# Designing a nanobody against a FadR family regulator

The target is a FadR family transcriptional regulator from Actinomycetes, possibly one domain of it.

Target sequence: MSAQQTGDGVRMPFPAGDTSPFQRTSAVSAVARRLLAELTSGGFASGTRLPAERELAATLQVSRSTLREAMAALDLLGIIEIRPGSGSYLRQPSTELLSQALQWGLMLGEPGTQDLVEIREHLEVLAARLAADRADAAGLDRLGAIVARMRTAGSVETFVQADLDFHLEVAALAGNTVLADLLRGVRSLLLAWFDRTLRVEGTMAATLREHEAVHEAIRDGDPDRAERSMQALMDAADLRLAESLGSG

Starting nanobody, numbered sequentially along the chain: QVQLQESGGGLVQAGGSLRLSCAASGRTDSIKVMGWFRQAPGKEREFVAAIRWSGGGTYDADSVKGRFAISRDNAKNTVYLQMNSLKPEDTAVYYCAAAREDPNPKGLLWYIYWGQGTQVTVSS

Predicted complex (target, then binder):
């Protein structure tokens, strides 16, 4: 229900009028979406300087105030960088836009750590299943090489890096770029949190066997087994983490 | 520092033709792309056609492909839009525009020089 245009004793929940803050916010959102669409359609290099704010406002037929607010929103999203006195610049094409949105959710208190762990587990299981259907010979070779690095790791640090590479490679072999981006983002948010579980003494051999089971299922092209094996890997990691936290 | 002047608009019956012209003056050595946009009442500006100043590559919106042709005369710093088989849906103010950079000839953002516009009205 739109706000009352003019009021004379009876008030709607929102202010009426063309210059109300809510109407300007709606116009700002439209301009931000327009800018986003233009900036994401063209394959522009990171660091490309945008035209001056005055020029952009004229081009888009909006007030400078509306444009400035829209540009601030894109700056906050990490799409552009506003450098006071110097101008505005396109940031790297964002392979991390999704991770940034998730960081926003965490900073605002929306998803707790447990919720992020839960969704990560479902995404990893889906990725393993898809990889079993879609991995090519080169991808299977790369995954096997990562497992070999885990097997021959001489330190916890080397083992942890190979573990991270394993999950990233499975996500890549799933052949769904949105899934890979989501997993990269969630992993980034949880990296320090999960690092402790991989450092628990005595877990590397068990963790290796769990990863080998997933690798074998993917190599054999068996999506159901890949799904079950990754679920088992996730369940075992959860149990180790719970025992680690509870043993204090 | 670049001024653009459109001409050639007017009233025409459906199926007819018009040719728009846009003369550029001022610091025209900085122009990389020239193009045409249009704006119908109540709608946002939409891309119509563009031509690269160097190399001559042309770009058309799908809605006008096969009907409109953009061309240029570099000696006169002028671009033309030949509009054939006009439809009532082509009714709009047509704007000439120019960009100093060429990151996306179909994209609006880098067109920073604009003409005043010329009305094209196609009656049924």
């Amino acid at each position: 229900m739109s706000a009352q245009q003019t009021g004379d004793g009876v008030r709607m929940p929102f202010p009426a009028g063309d210059t109300s803050p809510f109407q300007r916010t709606s116009a700002v959102s439209a301009v931000a979406r327009r800018l986003l669409a233009e900036l994401t359609s063209g394959g522009f290099a990171s660091g490309t300087r945008l035209p001056a704010e005055r020029e952009l406002a004229a081009t888009l037929q909006v007030s400078r105030s509306t444009l400035r607010e829209a540009m601030a929103a894109l700056d906050l999203l990490g799409i552009i960088e506003i450098r006071p006195g110097s101008g505005s610049y396109l940031r790297q094409p964002s392979t991390e836009l999704l991770s940034q949105a998730l960081q926003w959710g965490l900073m605002l208190g929306e998803p707790g750590t447990q919720d992020l762990v839960e969704i990560r587990e479902h995404l990893e299981v889906l990725a393993a299943r898809l990889a079993a259907d879609r991995a090519d010979a080169a991808g299977l070779d790369r995954l096997g090489a990562i497992v070999a690095r885990m097997r021959t790791a001489g330190s916890v640090e080397t083992f942890v890096q190979a573990d991270l590479d394993f999950h990233l490679e499975v996500a890549a072999l799933a052949g769904n770029t949105v899934l890979a981006d989501l997993l990269r983002g969630v992993r980034s948010l949880l990296l320090a949190w999960f690092d402790r579980t991989l450092r628990v003494e005595g877990t590397m051999a068990a963790t290796l066997r769990e990863h080998e089971a997933v690798h074998e299922a993917i190599r054999d092209g068996d999506p159901d087994r890949a799904e079950r094996s990754m679920q088992a890997l996730m369940d075992a990691a959860d149990l180790r983490l719970a025992e680690s936290l509870g043993s204090g | 520092q670049v001024q653009l002047q459109e001409s050639g608009g007017g009233l025409v019956q459906a199926g007819g033709s018009l040719r728009l012209s846009c003369a550029a003056s001022g610091r025209t050595d900085s122009i990389k792309v020239m193009g045409w946009f249009r704006q119908a009442p109540g709608k946002e500006r939409e891309f119509v056609a563009a031509i690269r100043w160097s190399g001559g590559g042309t770009y058309d919106a799908d809605s006008v492909k096969g009907r409109f042709a953009i061309s240029r005369d570099n000696a006169k710093n002028t671009v033309y839009l030949q509009m054939n088989s006009l439809k009532p849906e082509d009714t709009a103010v047509y704007y000439c525009a120019a960009a100093r950079e060429d990151p996306n000839p179909k994209g609006l953002l880098w067109y920073i020089y604009w003409g005043q516009g010329t009305q094209v009205t196609v009656s049924s």

Every structure and binding effect described here is a computational prediction, not a measurement.

## 1. P103V and I112L

With P103V and I112L, predicted binding is weaker than in the working design, initially the starting nanobody. Both positions lie in CDR3, where P103 rests against target F44, and I112 against target P51 and E55. The variant cannot be placed reliably on the target. Losing proline may loosen the loop, or leucine may fit differently from isoleucine, but the effects cannot be separated. Neither mutation is kept.

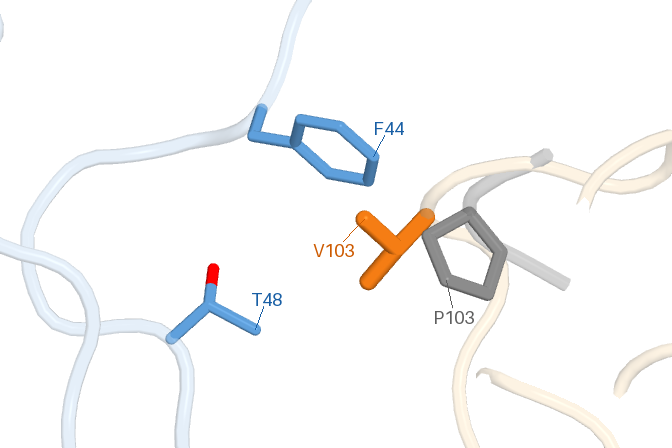
P103V is shown near target F44 and T48, with the old side chain gray, the new one orange and target residues blue. Each close-up shows one of several predicted models, with close polar atoms joined by dashes; the text follows the consensus of the predictions, so the two can differ.

## 2. P103Y and G107V

The CDR3 pair P103Y and G107V is predicted to give tighter binding than the working design. Y103 reaches target T48, whereas proline lay against F44. G107 only grazed target E38, but V107 packs against F44. Together, the larger side chains plausibly cover more of this target loop, and both are carried forward.

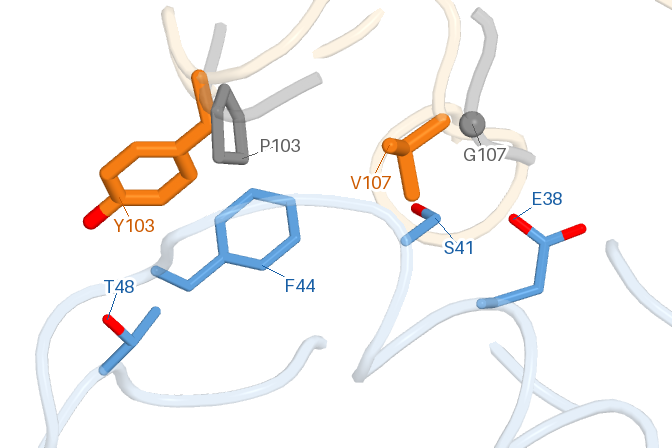
P103Y and G107V are shown with target E38, S41, F44 and T48.

## 3. L108F and L109E

According to the prediction, L108F and L109E make the binder much worse at holding the target. In CDR3, L108 contacts target T59 and forms a backbone hydrogen bond to target E38, while L109 sits among target L35, E38, L39, L56 and L60. No dependable pose emerges for the variant. A glutamate among leucines and beside another acid is probably costly, although the bulkier F108 may contribute. Both are discarded.

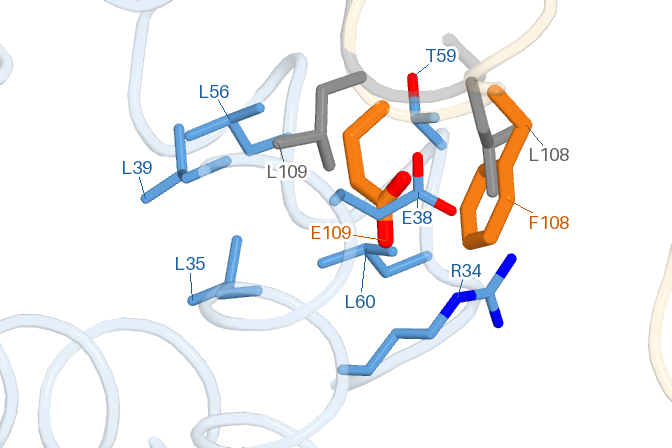
L108F and L109E are overlaid on the earlier pose near target L35, E38, L39, L56, T59 and L60.

## 4. L109I

The L109I variant should bind the target more tightly than the working design. Isoleucine keeps leucine's contacts with target E38, L39 and L56 but gives up L35 and L60, while binder V107 gains contact with E38. The contacts alone do not explain the improvement. Branching nearer the backbone may help the loop settle against the target's helices. I109 joins the working design.

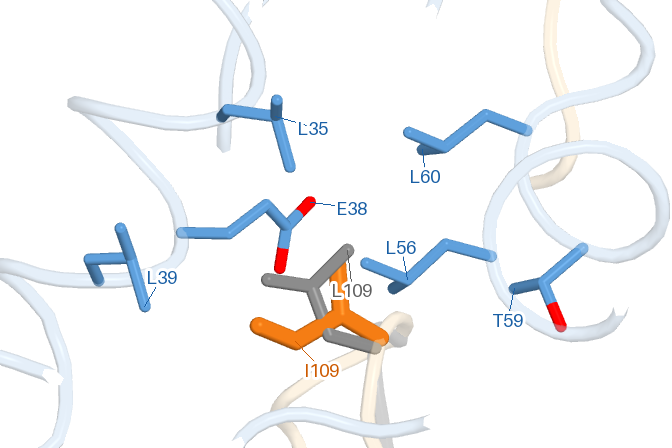
L109I is shown in the new pose among target L35, E38, L39, L56, T59 and L60.

## 5. Y103I and W110R

With Y103I and W110R, the modelled interaction is far weaker than in the working design. There, Y103 now touches both F44 and T48 of the target, and W110, also in CDR3, spreads across target F44, T48, R49, L50 and P51. The variant's position is uncertain. It removes both aromatic side chains from this loop and introduces a positive charge near target R49, either of which could be damaging. The pair is dropped.

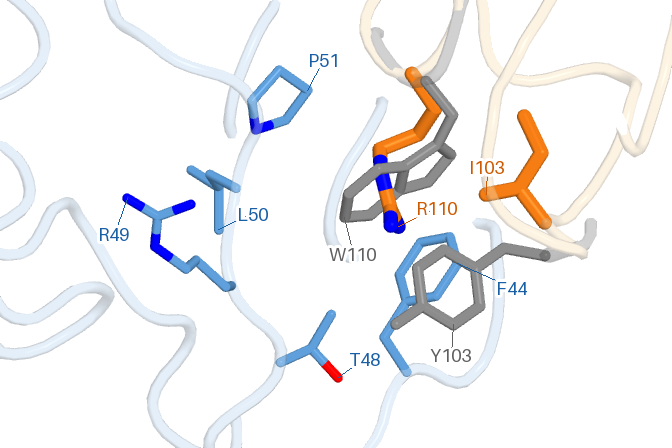
Y103I and W110R are overlaid on the earlier pose beside target F44, T48, R49, L50 and P51.

## 6. W110F and I112A

For W110F with I112A, the prediction is much looser binding than the working design achieves. No convincing complex is obtained. Phenylalanine is aromatic but offers less surface than tryptophan to the target loop from F44 to P51, and alanine may fall short of target P51 and E55. Shrinking both probably leaves gaps around P51, which the original residues share. Neither is retained.

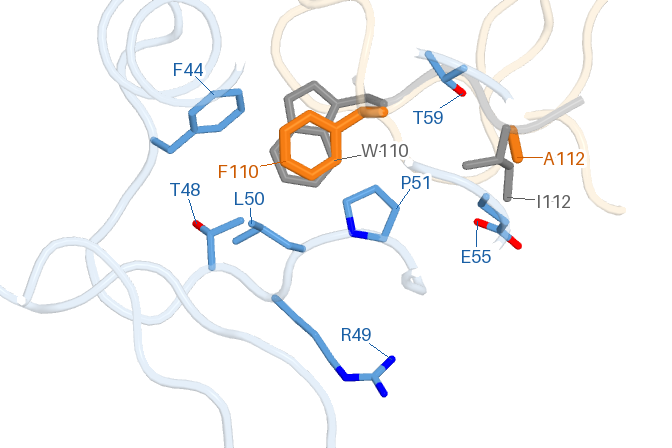
W110F and I112A are shown with target F44, T48, L50, P51 and E55.

## 7. R100E and I112T

R100E and I112T are predicted to make the binder far worse at holding the target. R100, in CDR3, forms a salt bridge with target E55, which I112 also touches. The variant finds no reliable placement. Reversing the charge would be expected to turn attraction into repulsion, while threonine brings a hydroxyl to the nonpolar contact with target P51. The working design is unchanged.

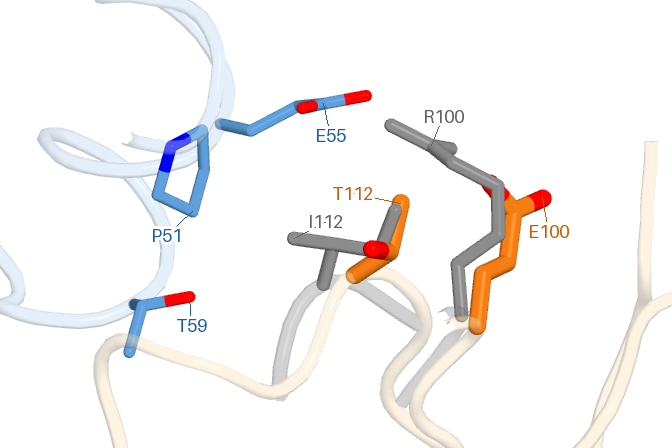
R100E and I112T are overlaid on the earlier pose near target P51, E55 and T59.

## 8. L108E and I112M

The variant carrying L108E and I112M is expected to bind much less tightly than the working design. Its contacts cannot be assigned with confidence. L108E puts an acid where the binder's backbone meets target E38, and replaces the leucine resting on T59. Methionine is hydrophobic, but its flexible chain may sit less firmly than isoleucine against target P51 and E55. Both are set aside.

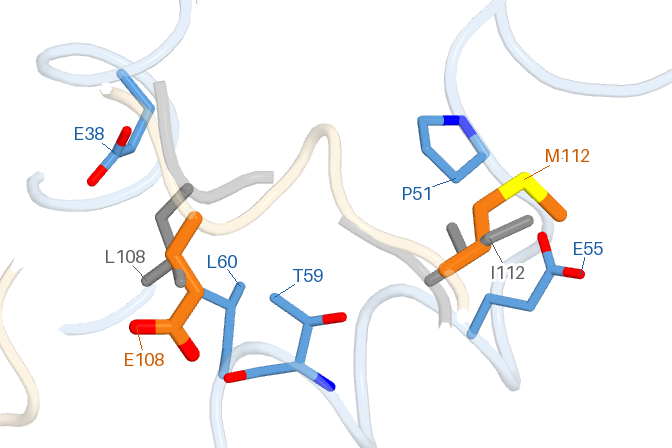
L108E and I112M are overlaid on the earlier pose with target E38, P51, E55, T59 and L60.

## 9. I109V and I112H

With I109V and I112H, predicted binding is far weaker than in the working design, and the pose is unresolved. Valine shortens the side chain that reaches target E38, L39 and L56, while histidine places a polar ring at the contact with target P51 and E55. Either could spoil the fit, so this result does not rule out V109 alone. Both isoleucines stay.

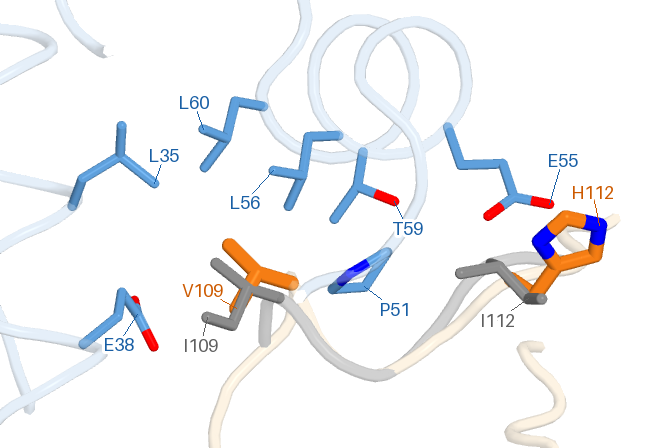
I109V and I112H are overlaid on the earlier pose near target L35, E38, P51, E55 and L56.

## 10. N104G and I112V

N104G together with I112V is predicted to bind more tightly than the working design. In CDR3, N104 lay against target F44, whereas glycine makes no lasting contact. V112 preserves the packing on target P51 and E55, and binder V107 loses its contact with E38. These contacts do not account for the gain. Glycine may relieve loop strain, or valine may fit more neatly while remaining branched and nonpolar. Both are carried forward.

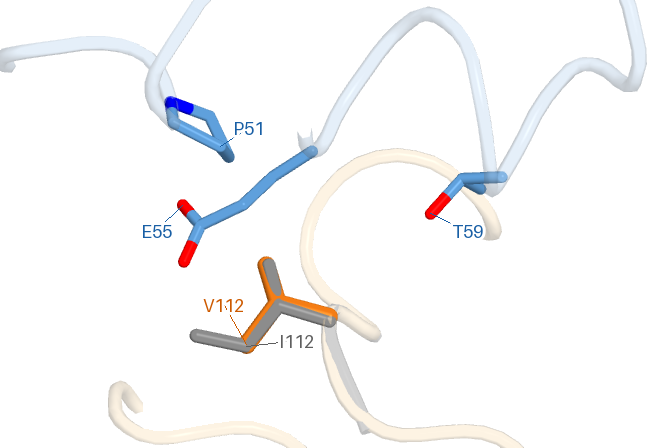
I112V is shown beside target P51, E55 and T59.

## 11. Y103W and L108T

According to the model, Y103W and L108T leave the binder much worse at holding the target. W103 still contacts target F44 and T48. T108 keeps the backbone hydrogen bond to target E38 but loses leucine's packing on T59. Although binder W110 gains contact with target R49, the framework loses ground: binder E44 stops packing against target R34, and binder R45 loses its hydrogen bonds to the backbone of target A58 and T59. This suggests that the nanobody sits differently, and neither mutation is kept.

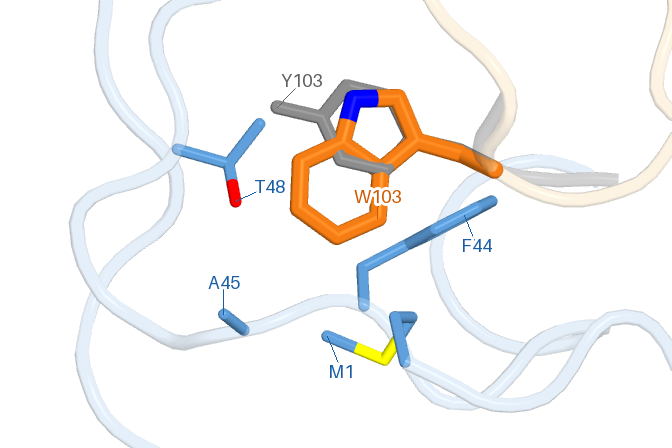
Y103W is shown in the new pose with target F44, A45 and T48.

## 12. L108Y and V112K

The L108Y and V112K variant should bind far less tightly than the working design. No trustworthy pose is found. Tyrosine may be too bulky for leucine's place against target T59. Lysine could in principle pair with target E55, but it replaces a compact nonpolar contact with P51, and binder R100 already supplies a positive partner. The pair is discarded.

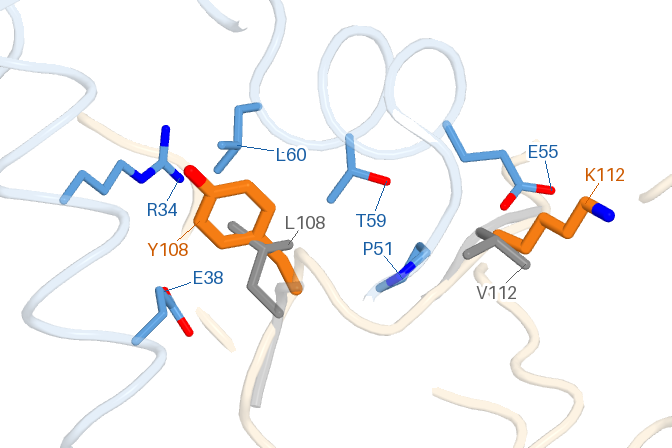
L108Y and V112K are overlaid on the earlier pose near target E38, P51, E55 and T59.

## 13. V107Y and V112R

With V107Y and V112R, the computed interaction is much weaker than in the working design. The variant has no well-defined placement. Tyrosine may crowd target F44, where valine packed, while arginine again puts a long, charged chain at the site facing target P51 and E55. The nearby acid appears insufficient to make such a residue worthwhile, though neither basic substitution is tested alone. Both valines remain.

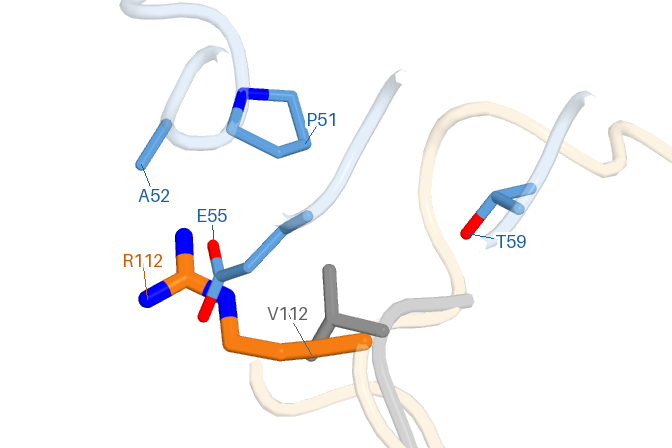
V112R is overlaid on the earlier pose beside target P51, A52, E55 and T59.

## 14. R100F and V112A

For R100F with V112A, the prediction is far looser binding than with the working design, and the model cannot settle on a complex. Phenylalanine cannot replace the salt bridge to target E55, and alanine removes the branches that pack on target P51 and E55. The pair probably undermines both the charged and the nonpolar hold on this patch. It is not adopted.

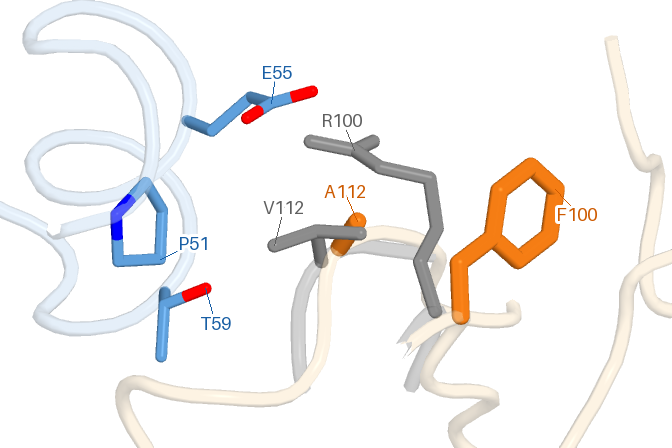
R100F and V112A are shown with target P51, E55 and T59.

## 15. Y103L and V107N

According to the prediction, Y103L and V107N make the binder about as good at holding the target as the working design. L103 only brushes target F44 and T48, where tyrosine packed. N107 keeps valine's contact with F44 and adds hydrogen bonds to target E38 and S41, while binder E44 loses its packing against target R34. The new polar contacts may offset the lost packing. With no clear gain, Y103 and V107 stay.

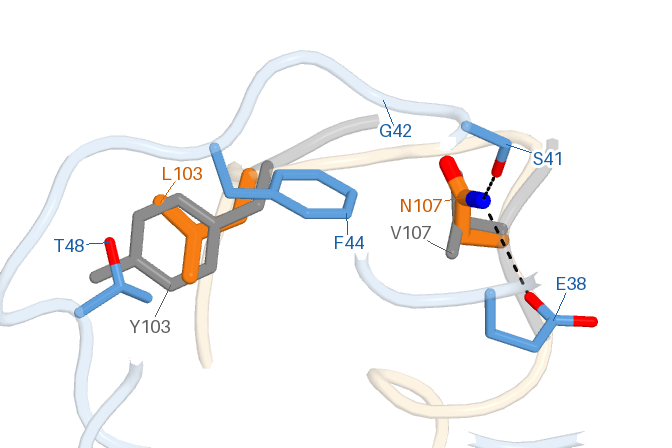
Y103L and V107N are shown with target E38, S41, F44 and T48.

## 16. L108P and Y111F

The L108P and Y111F variant is expected to bind much less tightly than the working design. In CDR3, F111 preserves tyrosine's backbone hydrogen bond to target T59. P108 packs against target E38 but loses both the hydrogen bond to it and the contact with T59, consistent with proline's lack of a backbone NH.

Elsewhere, binder V107 gains packing on E38, I109 a backbone hydrogen bond to it, and W110 contact with target R49. However, binder E44 loses its salt bridge and packing with target R34, and binder R45 its hydrogen bond to target A58. Proline is the likelier cause, though it is not isolated. Both mutations are dropped.

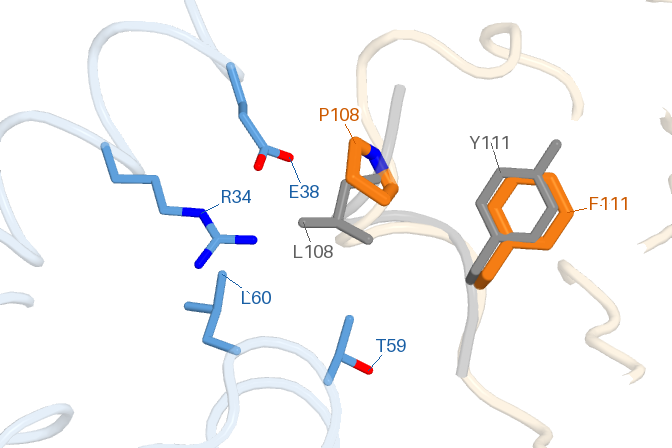
L108P and Y111F are shown with target R34, E38, T59 and L60.

## 17. L108V and V112F

With L108V and V112F, predicted binding is far weaker than in the working design, and no credible pose results. Both replacements are hydrophobic, which suggests that shape matters: valine may not reach target T59, and phenylalanine may crowd target P51 and E55. Neither is kept.

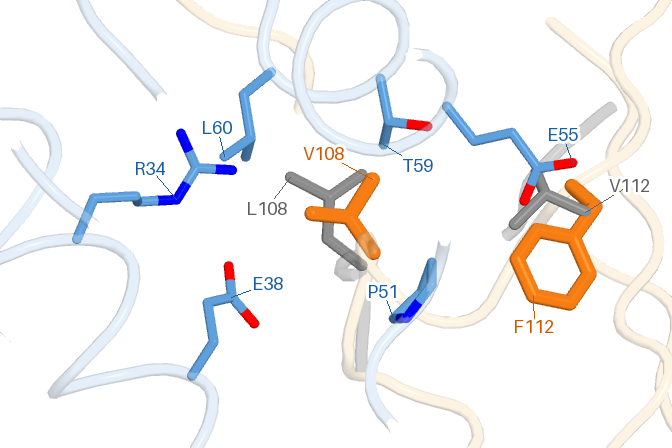
L108V and V112F are shown with target E38, P51, E55 and T59.

## The final design and what the target favors

The best design overall comes from trial 10 and carries P103Y, N104G, G107V, L109I and I112V. It is predicted to bind far better than the starting nanobody, with a confidently modelled interface.

Final sequence: QVQLQESGGGLVQAGGSLRLSCAASGRTDSIKVMGWFRQAPGKEREFVAAIRWSGGGTYDADSVKGRFAISRDNAKNTVYLQMNSLKPEDTAVYYCAAAREDYGPKVLIWYVYWGQGTQVTVSS

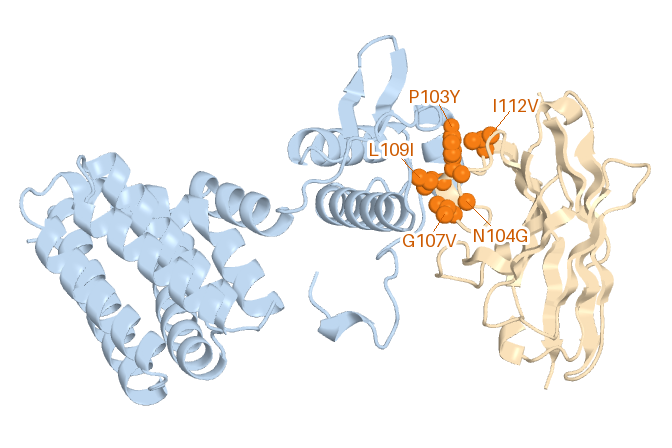
The final complex is shown with the target pale blue, the binder pale orange and the side chains that differ from the start as orange spheres.

The predictions favor a largely hydrophobic CDR3 with closely fitted side chains. Binder position 109 suits isoleucine against target E38, L39 and L56, the only preference established by a single mutation. Position 110 favors tryptophan across target F44, T48, L50 and P51. Position 112 favors a compact, branched, nonpolar valine or isoleucine against P51 and E55. Leucine at 108 combines packing on T59 with a backbone hydrogen bond to E38, and every variant replacing it fares much worse. Near target F44 there is more freedom: Y103 with V107 and L103 with N107 perform similarly, and position 104 needs no side chain.

Polar contacts surround this core. Binder R100 pairs with target E55, and the backbone of binder Y111 bonds to T59. From the framework, E44 pairs with target R34, R45 bonds to the backbone of A58 and T59, Q39 bonds to Q61, and W114 bonds to and packs on T59.

Although these mutations are tested only in pairs, the predictions argue against charges at binder positions 108, 109, 110 and 112, proline at 108, bulky rings or alanine at 112, and losing the positive charge at 100.